The target was bacterial L-rhamnose mutarotase: MARVGFSMQLKAGNEVEYKKRHDEIWPDLQDLLKEVGIRNYSIYRQRLSLFGYLEIDDPSALERLPEEELMKKWWRYMEPLMECNEDSSPKMTALEETFHLD

The starting binder was a nanobody, numbered here sequentially along its chain: EVQVVESGGGLVQPGGSLRLSCAASGFGDEFEQAFIGWYRQAPGNQHERVAIIAFDDSTRYPDSVKGRFTISRDNAKNTGYLQMNSLKSEDTAVYYCAASEFFSASGKYWGQGTQVTVSS

A model of the two together, with the target as the first chain:
């Protein structure tokens, strides 16, 4: 089981809309994320900085997501709200775990 | 800039073994958080992913190489490896190493490739 931390960046003015879209997450996308093995997935925000945390038993399974058309569709949908790569995926910075307590 | 360089390719007889290396530079301390993948392409074919290793050393392989290929990494050396055993003529291809951040479409940083030829 691995713990994954990462950061992303919103564009100004999109804080409420970002939350709304995740509150209304597509049921099929929710199912895909669970099928990959993602659990305890939370995204925190301070100003325009986003901080994600998730747990996954097999992190190599995350490489499925860029290949899934549903995931690509979600990224294109969210692209106007945030800083993204050329393929519309969010720009992500991996965060190093410096402390863990069970 | 991040650079990835493959080495260790060559000519080998069927049943033989090769070990490929994937040396990364410019990652600094972030190499240990990257995914490392090995891909291959024979003439006229698309790229095929043959191994991936995540930051926690978890791995995935397609059935075509499972049990014969082993991916590993040495974070102190910023290097990934692909051990290829029991090689077959159909393993002949150019092999590419790629390094990527989480959730990226395919590898962000690709090497130039190393030729592996399995000749009976």
């Amino acid at each position: 089981m691995a713990r994954v931390g990462f950061s992303m960046q919103l564009k100004a003015g999109n804080e409420v809309e970002y939350k709304k879209r995740h509150d209304e997450i597509w049921p099929d996308l929710q199912d895909l994320l669970k099928e990959v093995g993602i659990r305890n997935y939370s995204i925190y925000r301070q100003r325009l900085s986003l901080f994600g945390y998730l747990e996954i038993d097999d992190p190599s399974a995350l490489e499925r997501l860029p290949e899934e058309e549903l995931m690509k569709k979600w990224w294109r949908y969210m692209e106007p709200l945030m800083e993204c790569n050329e393929d519309s995926s969010p720009k992500m910075t991996a965060l190093e775990e410096t402390f863990h307590l069970d | 800039e991040v650079q990835v360089v493959e080495s260790g390719g060559g000519l080998v007889q069927p049943g033989g073994s090769l070990r490929l290396s994937c040396a990364a530079s410019g990652f600094g301390d972030e190499f240990e958080q990257a995914f490392i993948g090995w891909y291959r392409q024979a003439p006229g074919n698309q790229h095929e992913r043959v191994a991936i290793i995540a930051f926690d050393d978890s791995t995935r392989y397609p059935d075509s190489v499972k049990g014969r290929f082993t991916i590993s990494r040495d974070n102190a050396k910023n290097t990934g490896y692909l051990q290829m055993n029991s090689l077959k003529s159909e393993d002949t291809a150019v092999y590419y190493c790629a390094a990527s951040e989480f959730f990226s479409a395919s590898g962000k940083y690709w090497g130039q490739g190393t030729q592996v030829t399995v000749s009976s």

All structures and effects on binding described here were computed, and none was measured in an experiment.

The first variant changed Phe55 to Tyr in the binder's CDR2 loop, and the predicted effect was negative. Phe55 had rested against Ala2, Val4 and Pro59 of the target, whereas the tyrosine variant could not be placed with confidence. Tyrosine differs only by a hydroxyl, which these nonpolar side chains may have left without a hydrogen-bonding partner. The starting sequence remained the working design.

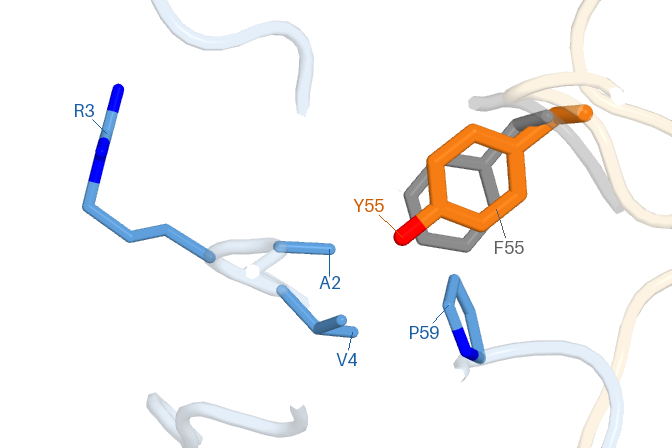
Phe55 to Tyr, with the old side chain in gray, the new one in orange, and target residues Ala2, Arg3, Val4 and Pro59 in blue. The close-ups each come from a single predicted structure, whose polar contacts are dashed; only those that persist from model to model count as bonds in the text.

Swapping Ser58 to Arg, also in CDR2, was predicted to be tolerated, with essentially no change. The serine had hydrogen-bonded to target Asp58; the arginine lay against that residue and bonded to the backbone of target Asp57. Elsewhere, binder Arg60 and Ser104 gained hydrogen bonds to target Ser60 and Asp87, respectively, and binder Phe102 reached target Thr93, but binder Phe103 lost contact with target Phe6. Gains and losses apparently balanced, and the swap was not kept.

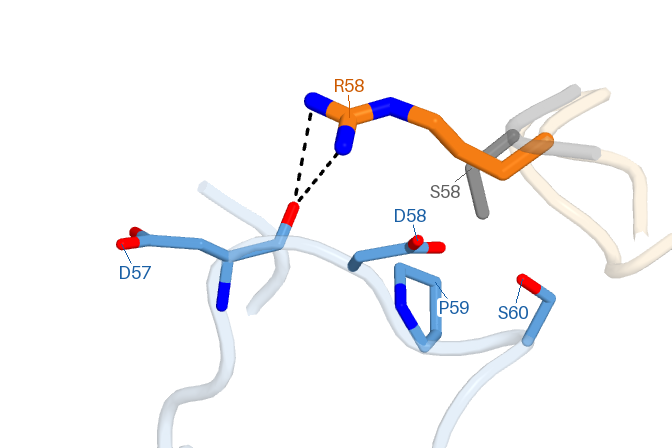
Ser58 to Arg beside target Asp57, Asp58, Pro59 and Ser60.

In CDR1, Phe35 to Arg was predicted to be damaging. The original ring had packed against target Pro59 and Leu62, and no reliable arrangement emerged with arginine. A charged group was probably a poor substitute against these hydrocarbon side chains, and Phe35 stayed.

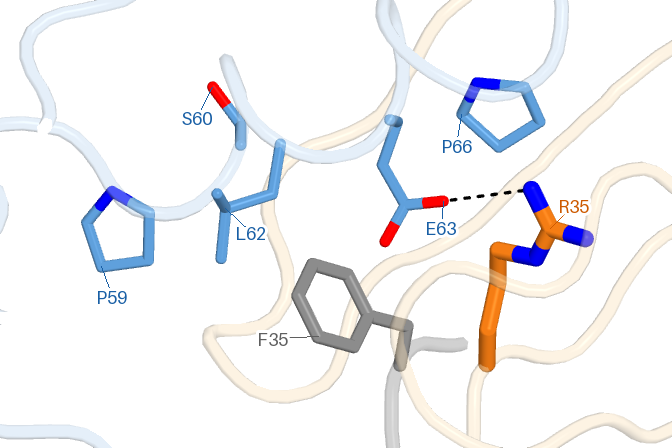
Phe35 to Arg with target Pro59, Ser60, Leu62, Glu63 and Pro66.

Changing Phe102 to Arg in CDR3 had a negative predicted effect and was not adopted. Phe102 had covered target Val4 and Ala94, while the arginine's position was uncertain. Neither target side chain can compensate a charge, which suggested that this site needed a hydrophobic partner.

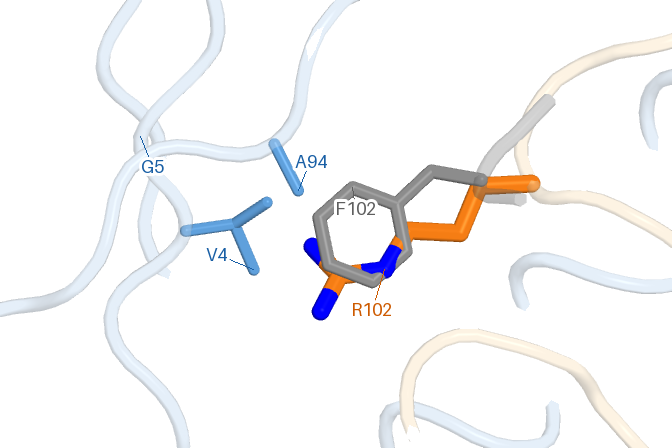
Phe102 to Arg near target Val4, Gly5 and Ala94.

The variant carrying Ile52 to Arg in CDR2 also had a negative predicted effect. Ile52 had leaned on target Glu63. Although arginine can pair with glutamate, the model gave no dependable geometry for such a pair. The compact, branched isoleucine may have fitted a space that the longer side chain could not, and it was retained.

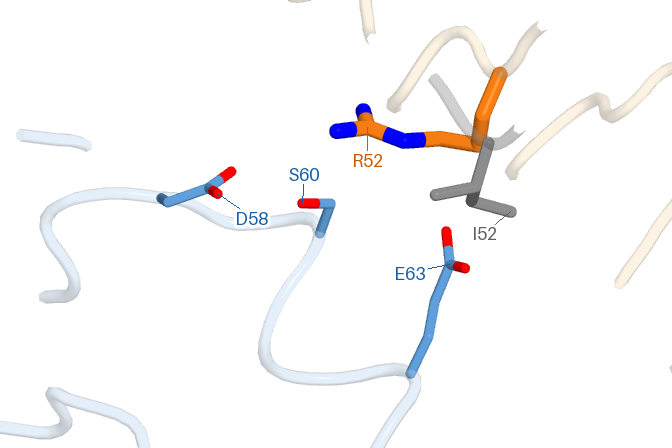
Ile52 to Arg alongside target Asp58, Ser60 and Glu63.

For Phe55 to Leu, the predicted effect was negative. The ring's contacts with target Ala2, Val4 and Pro59 gave way to an unresolved placement. Because leucine is also nonpolar, hydrophobicity alone seemed insufficient here, and the ring's size or flat face probably mattered.

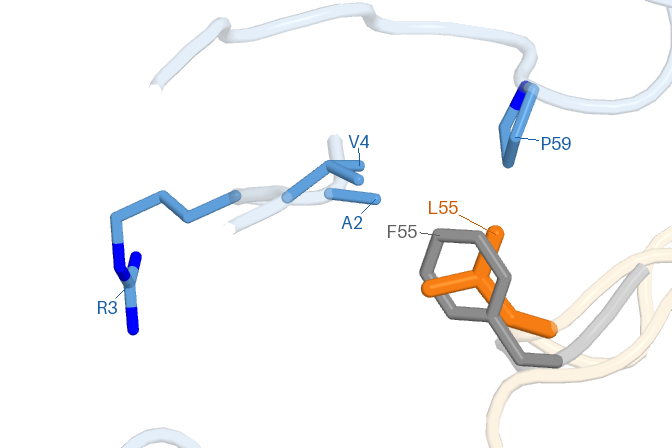
Phe55 to Leu with target Ala2, Arg3, Val4 and Pro59.

A swap of Phe55 to Asn was predicted to be damaging. No trustworthy contacts could be assigned to the asparagine. Its short polar amide would be expected to cover target Ala2, Val4 and Pro59 less well than the ring, and to be costly to remove from water.

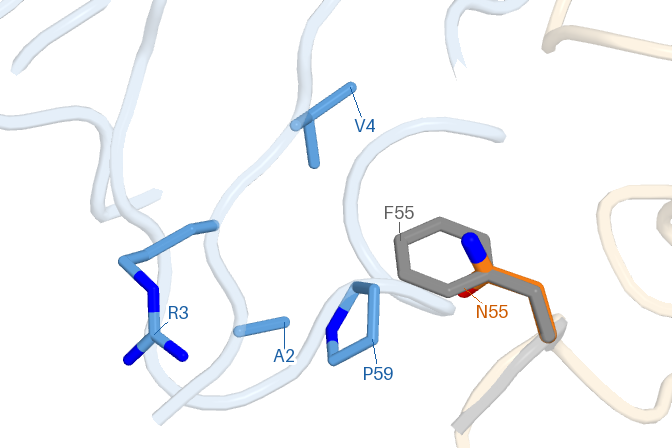
Phe55 to Asn beside target Ala2, Arg3, Val4 and Pro59.

In CDR3, Lys108 to Arg was predicted to be tolerated, leaving the variant level with the working design. The lysine had made no consistent target contact, whereas the arginine formed a salt bridge with target Glu63, and binder Ser106 came against target Asp87. The contacts did not explain why these additions brought no benefit. Lys108 was kept.

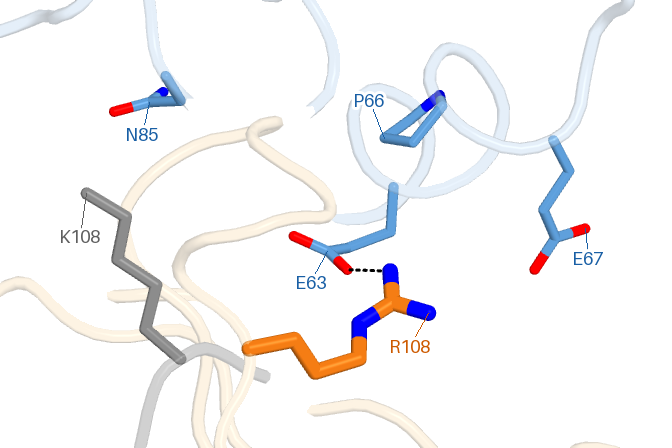
Lys108 to Arg with target Glu63, Pro66, Glu67 and Asn85.

The predicted effect of Ile52 to Tyr was negative. Isoleucine's packing against target Glu63 had no well-defined counterpart in the variant. As with arginine, a larger replacement may have crowded the site, this time without adding a charge.

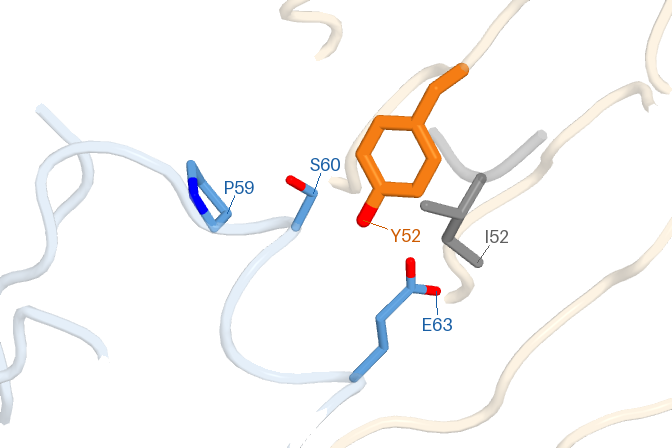
Ile52 to Tyr near target Pro59, Ser60 and Glu63.

At the same position, Ile52 to Lys was predicted to be damaging. The lysine could not be located reliably, so there was no evidence of a salt bridge replacing the packing on target Glu63. Together, the swaps at this position suggested that shape mattered more than complementing the nearby charge.

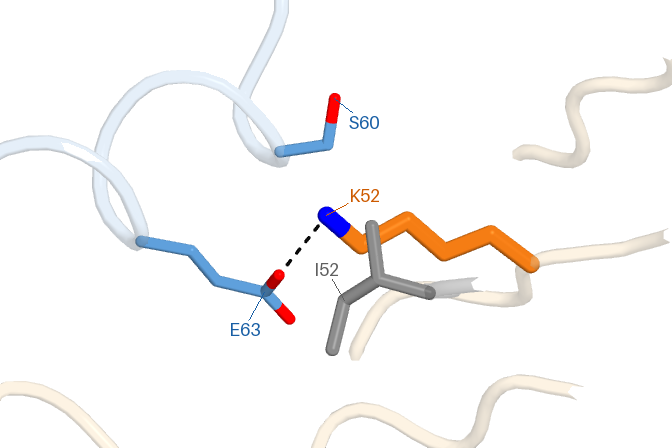
Ile52 to Lys beside target Ser60 and Glu63.

Changing binder Ser58 to Lys had a negative predicted effect. The serine's hydrogen bond to target Asp58 was given up with no clearly modelled interaction in return. Since arginine had been tolerated, positive charge alone was an unlikely cause. Arginine's broader hydrogen-bonding group may have compensated for the lost serine where lysine could not.

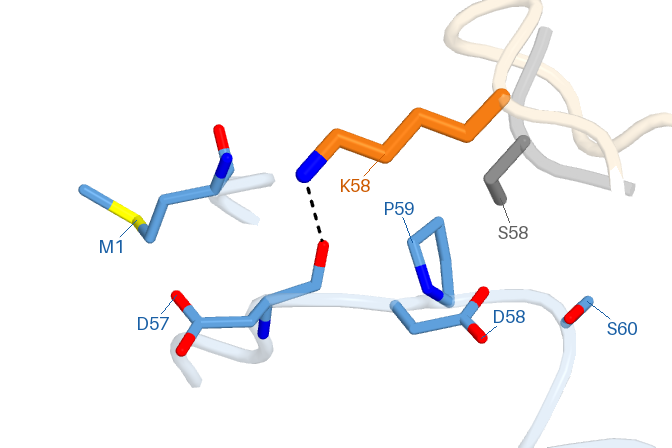
Ser58 to Lys with target Met1, Asp57, Asp58, Pro59 and Ser60.

The swap of Phe55 to His was predicted to be damaging, and it left the binding geometry uncertain. Histidine preserves a flat aromatic ring but is smaller and more polar. The patch formed by target Ala2, Val4 and Pro59 thus appeared to need more than aromatic character.

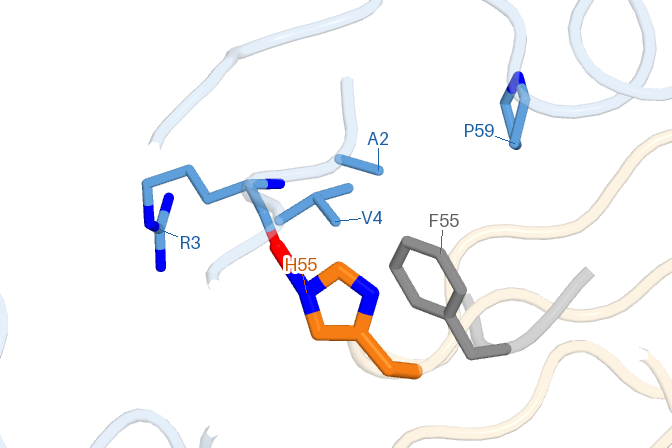
Phe55 to His alongside target Ala2, Arg3, Val4 and Pro59.

With Phe35 to Lys in CDR1, the predicted effect was negative. No secure placement replaced the ring's contacts with target Pro59 and Leu62. This agreed with the arginine result, suggesting that flexible, charged side chains suited that surface poorly. The working design was still the starting sequence.

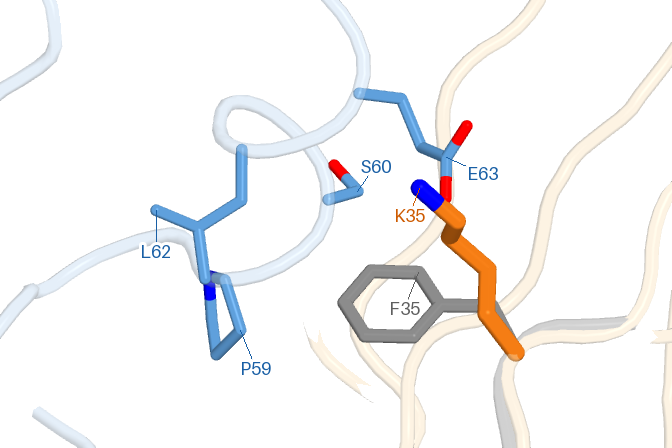
Phe35 to Lys, with the variant superimposed on the earlier design's pose, near target Pro59, Ser60, Leu62 and Glu63.

Swapping Ser104 to Arg in CDR3 was predicted to be advantageous. The serine had only grazed target Pro66, while the arginine packed against target Asn85. Binder Lys108 also gained a salt bridge to target Glu67 and binder Phe55 reached target Leu62, although binder Phe103 lost contact with target Leu65. The longer side chain plausibly suited this polar, acidic target loop, but the benefit may also have come from the accompanying adjustments. This variant became the working design.

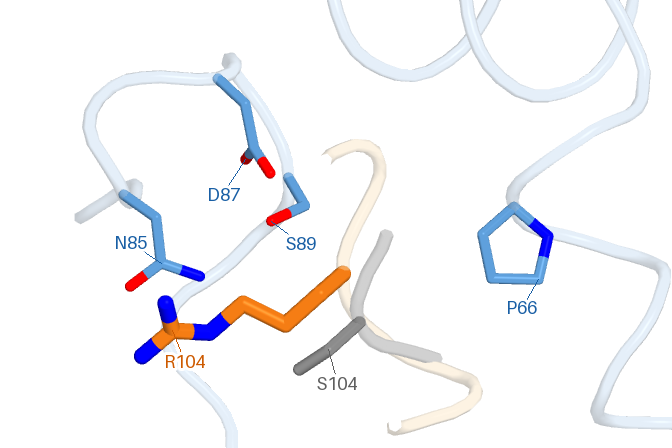
Ser104 to Arg with target Pro66, Asn85, Asp87 and Ser89.

On that background, Gln33 to Trp in CDR1 had a positive predicted effect. Glutamine had contacted target Ala94; tryptophan kept that contact and extended it to Leu95. The broad indole ring probably buried more nonpolar surface next to the area covered by binder Phe102. Trp33 was carried forward with Arg104.

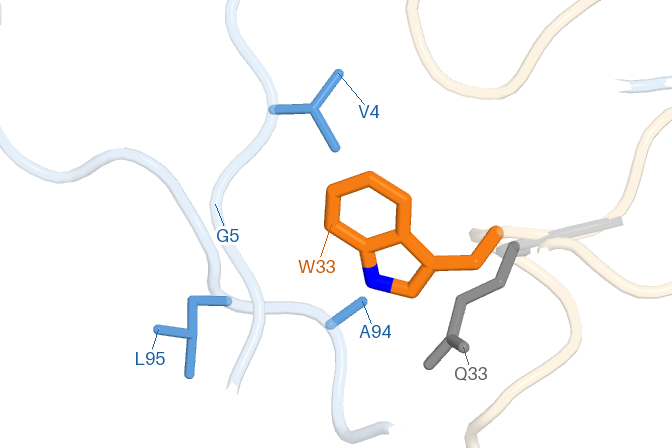
Gln33 to Trp beside target Val4, Gly5, Ala94 and Leu95.

In CDR3, Ser100 to Phe was predicted to be damaging. Serine had both touched and hydrogen-bonded to target Glu63, and phenylalanine preserved only the packing. That glutamate gained a hydrogen bond from binder Tyr39 and a salt bridge from binder Arg49, but lost its contact with binder Phe35. The new interactions apparently did not offset placing a nonpolar ring where a hydroxyl had partnered an acidic residue, and the swap was dropped.

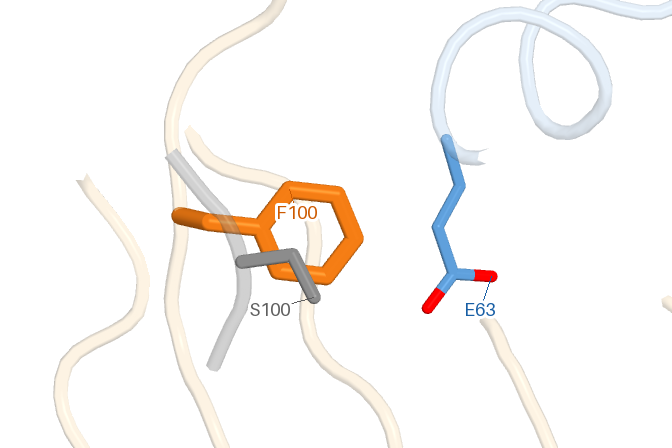
Ser100 to Phe next to target Glu63.

For Phe55 to Val, the predicted effect was strongly negative. In the working design the ring lay against target Val4, Pro59 and Leu62, and the valine variant yielded no convincing bound arrangement. Valine was probably too short to span this patch, consistent with the earlier result for leucine. Phe55 was retained.

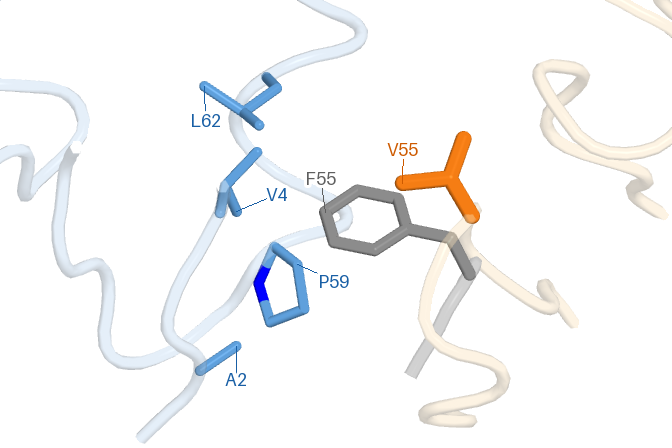
Phe55 to Val with target Ala2, Val4, Pro59 and Leu62.

Changing Ser100 to Arg was predicted to be advantageous. Serine had engaged only target Glu63. Arginine packed against target Glu63 and Pro66, hydrogen-bonded to the Glu63 backbone, and formed salt bridges with both Glu63 and Glu67, while binder Ala105 ceased to pack on target Asp87. Comparison with phenylalanine suggested that the gain came from combining reach with positive charge and hydrogen-bond donors, well matched to glutamates one helical turn apart. The swap was kept.

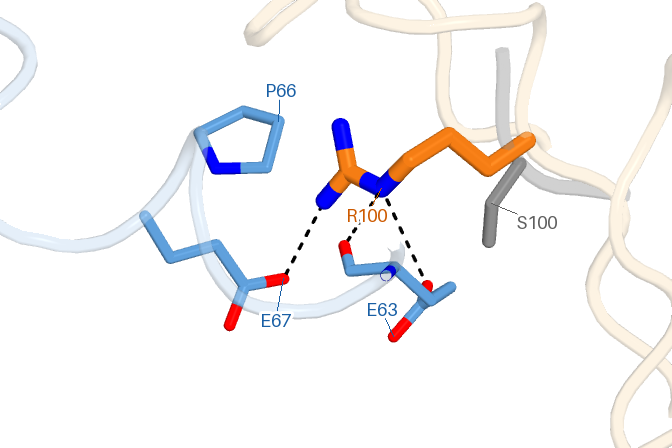
Ser100 to Arg beside target Glu63, Pro66 and Glu67.

The best design overall combined Gln33 to Trp, Ser100 to Arg and Ser104 to Arg: EVQVVESGGGLVQPGGSLRLSCAASGFGDEFEWAFIGWYRQAPGNQHERVAIIAFDDSTRYPDSVKGRFTISRDNAKNTGYLQMNSLKSEDTAVYYCAAREFFRASGKYWGQGTQVTVSS

Its predicted binding was far better than that of the starting nanobody, although confidence in the modelled interface was only moderate.

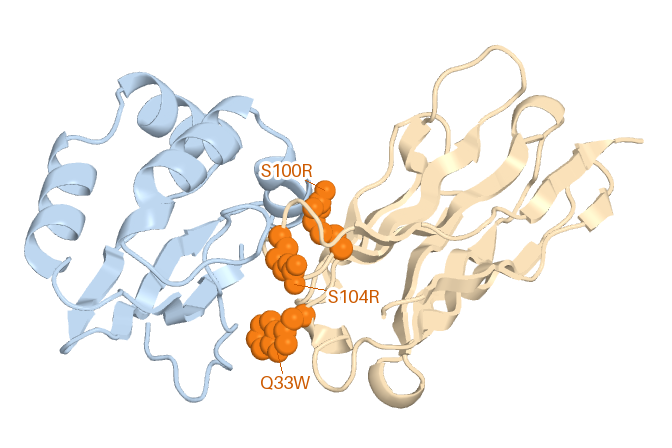
The whole final complex, with the target in pale blue, the binder in pale orange, and side chains that differ from the start as orange spheres.

Taken together, the predictions favored aromatic side chains over the target's nonpolar surface. In the final model, binder Phe55 covered target Val4, Pro59 and Leu62, and smaller or more polar replacements were all unfavorable. Binder Phe35, on target Leu62 and its neighbors, and binder Phe102, on target Val4 and Ala94, were preferred to the basic residues tried. Binder Trp33 extended this coverage across target Ala94, Leu95 and Glu96. Binder Phe103 lay on target Leu62 and Met92, but was never varied.

Along the acidic surface, the predictions favored long, positively charged side chains at particular CDR3 positions. Binder Arg100, joined by Lys108, paired with target Glu63 and Glu67, while binder Arg104 lay against target Asn85 and, in the final model, formed a salt bridge with Glu86. Among the untested positions, binder Ala105 and Ser106 hydrogen-bonded to target Asp87, and binder Arg60 paired with target Asp58. A nearby acid was not sufficient reason to add a charge, however. The predictions favored keeping a compact isoleucine at binder position 52, and avoiding lysine at 58, phenylalanine at 100, and any exchange of the tested phenylalanines for charged or polar residues.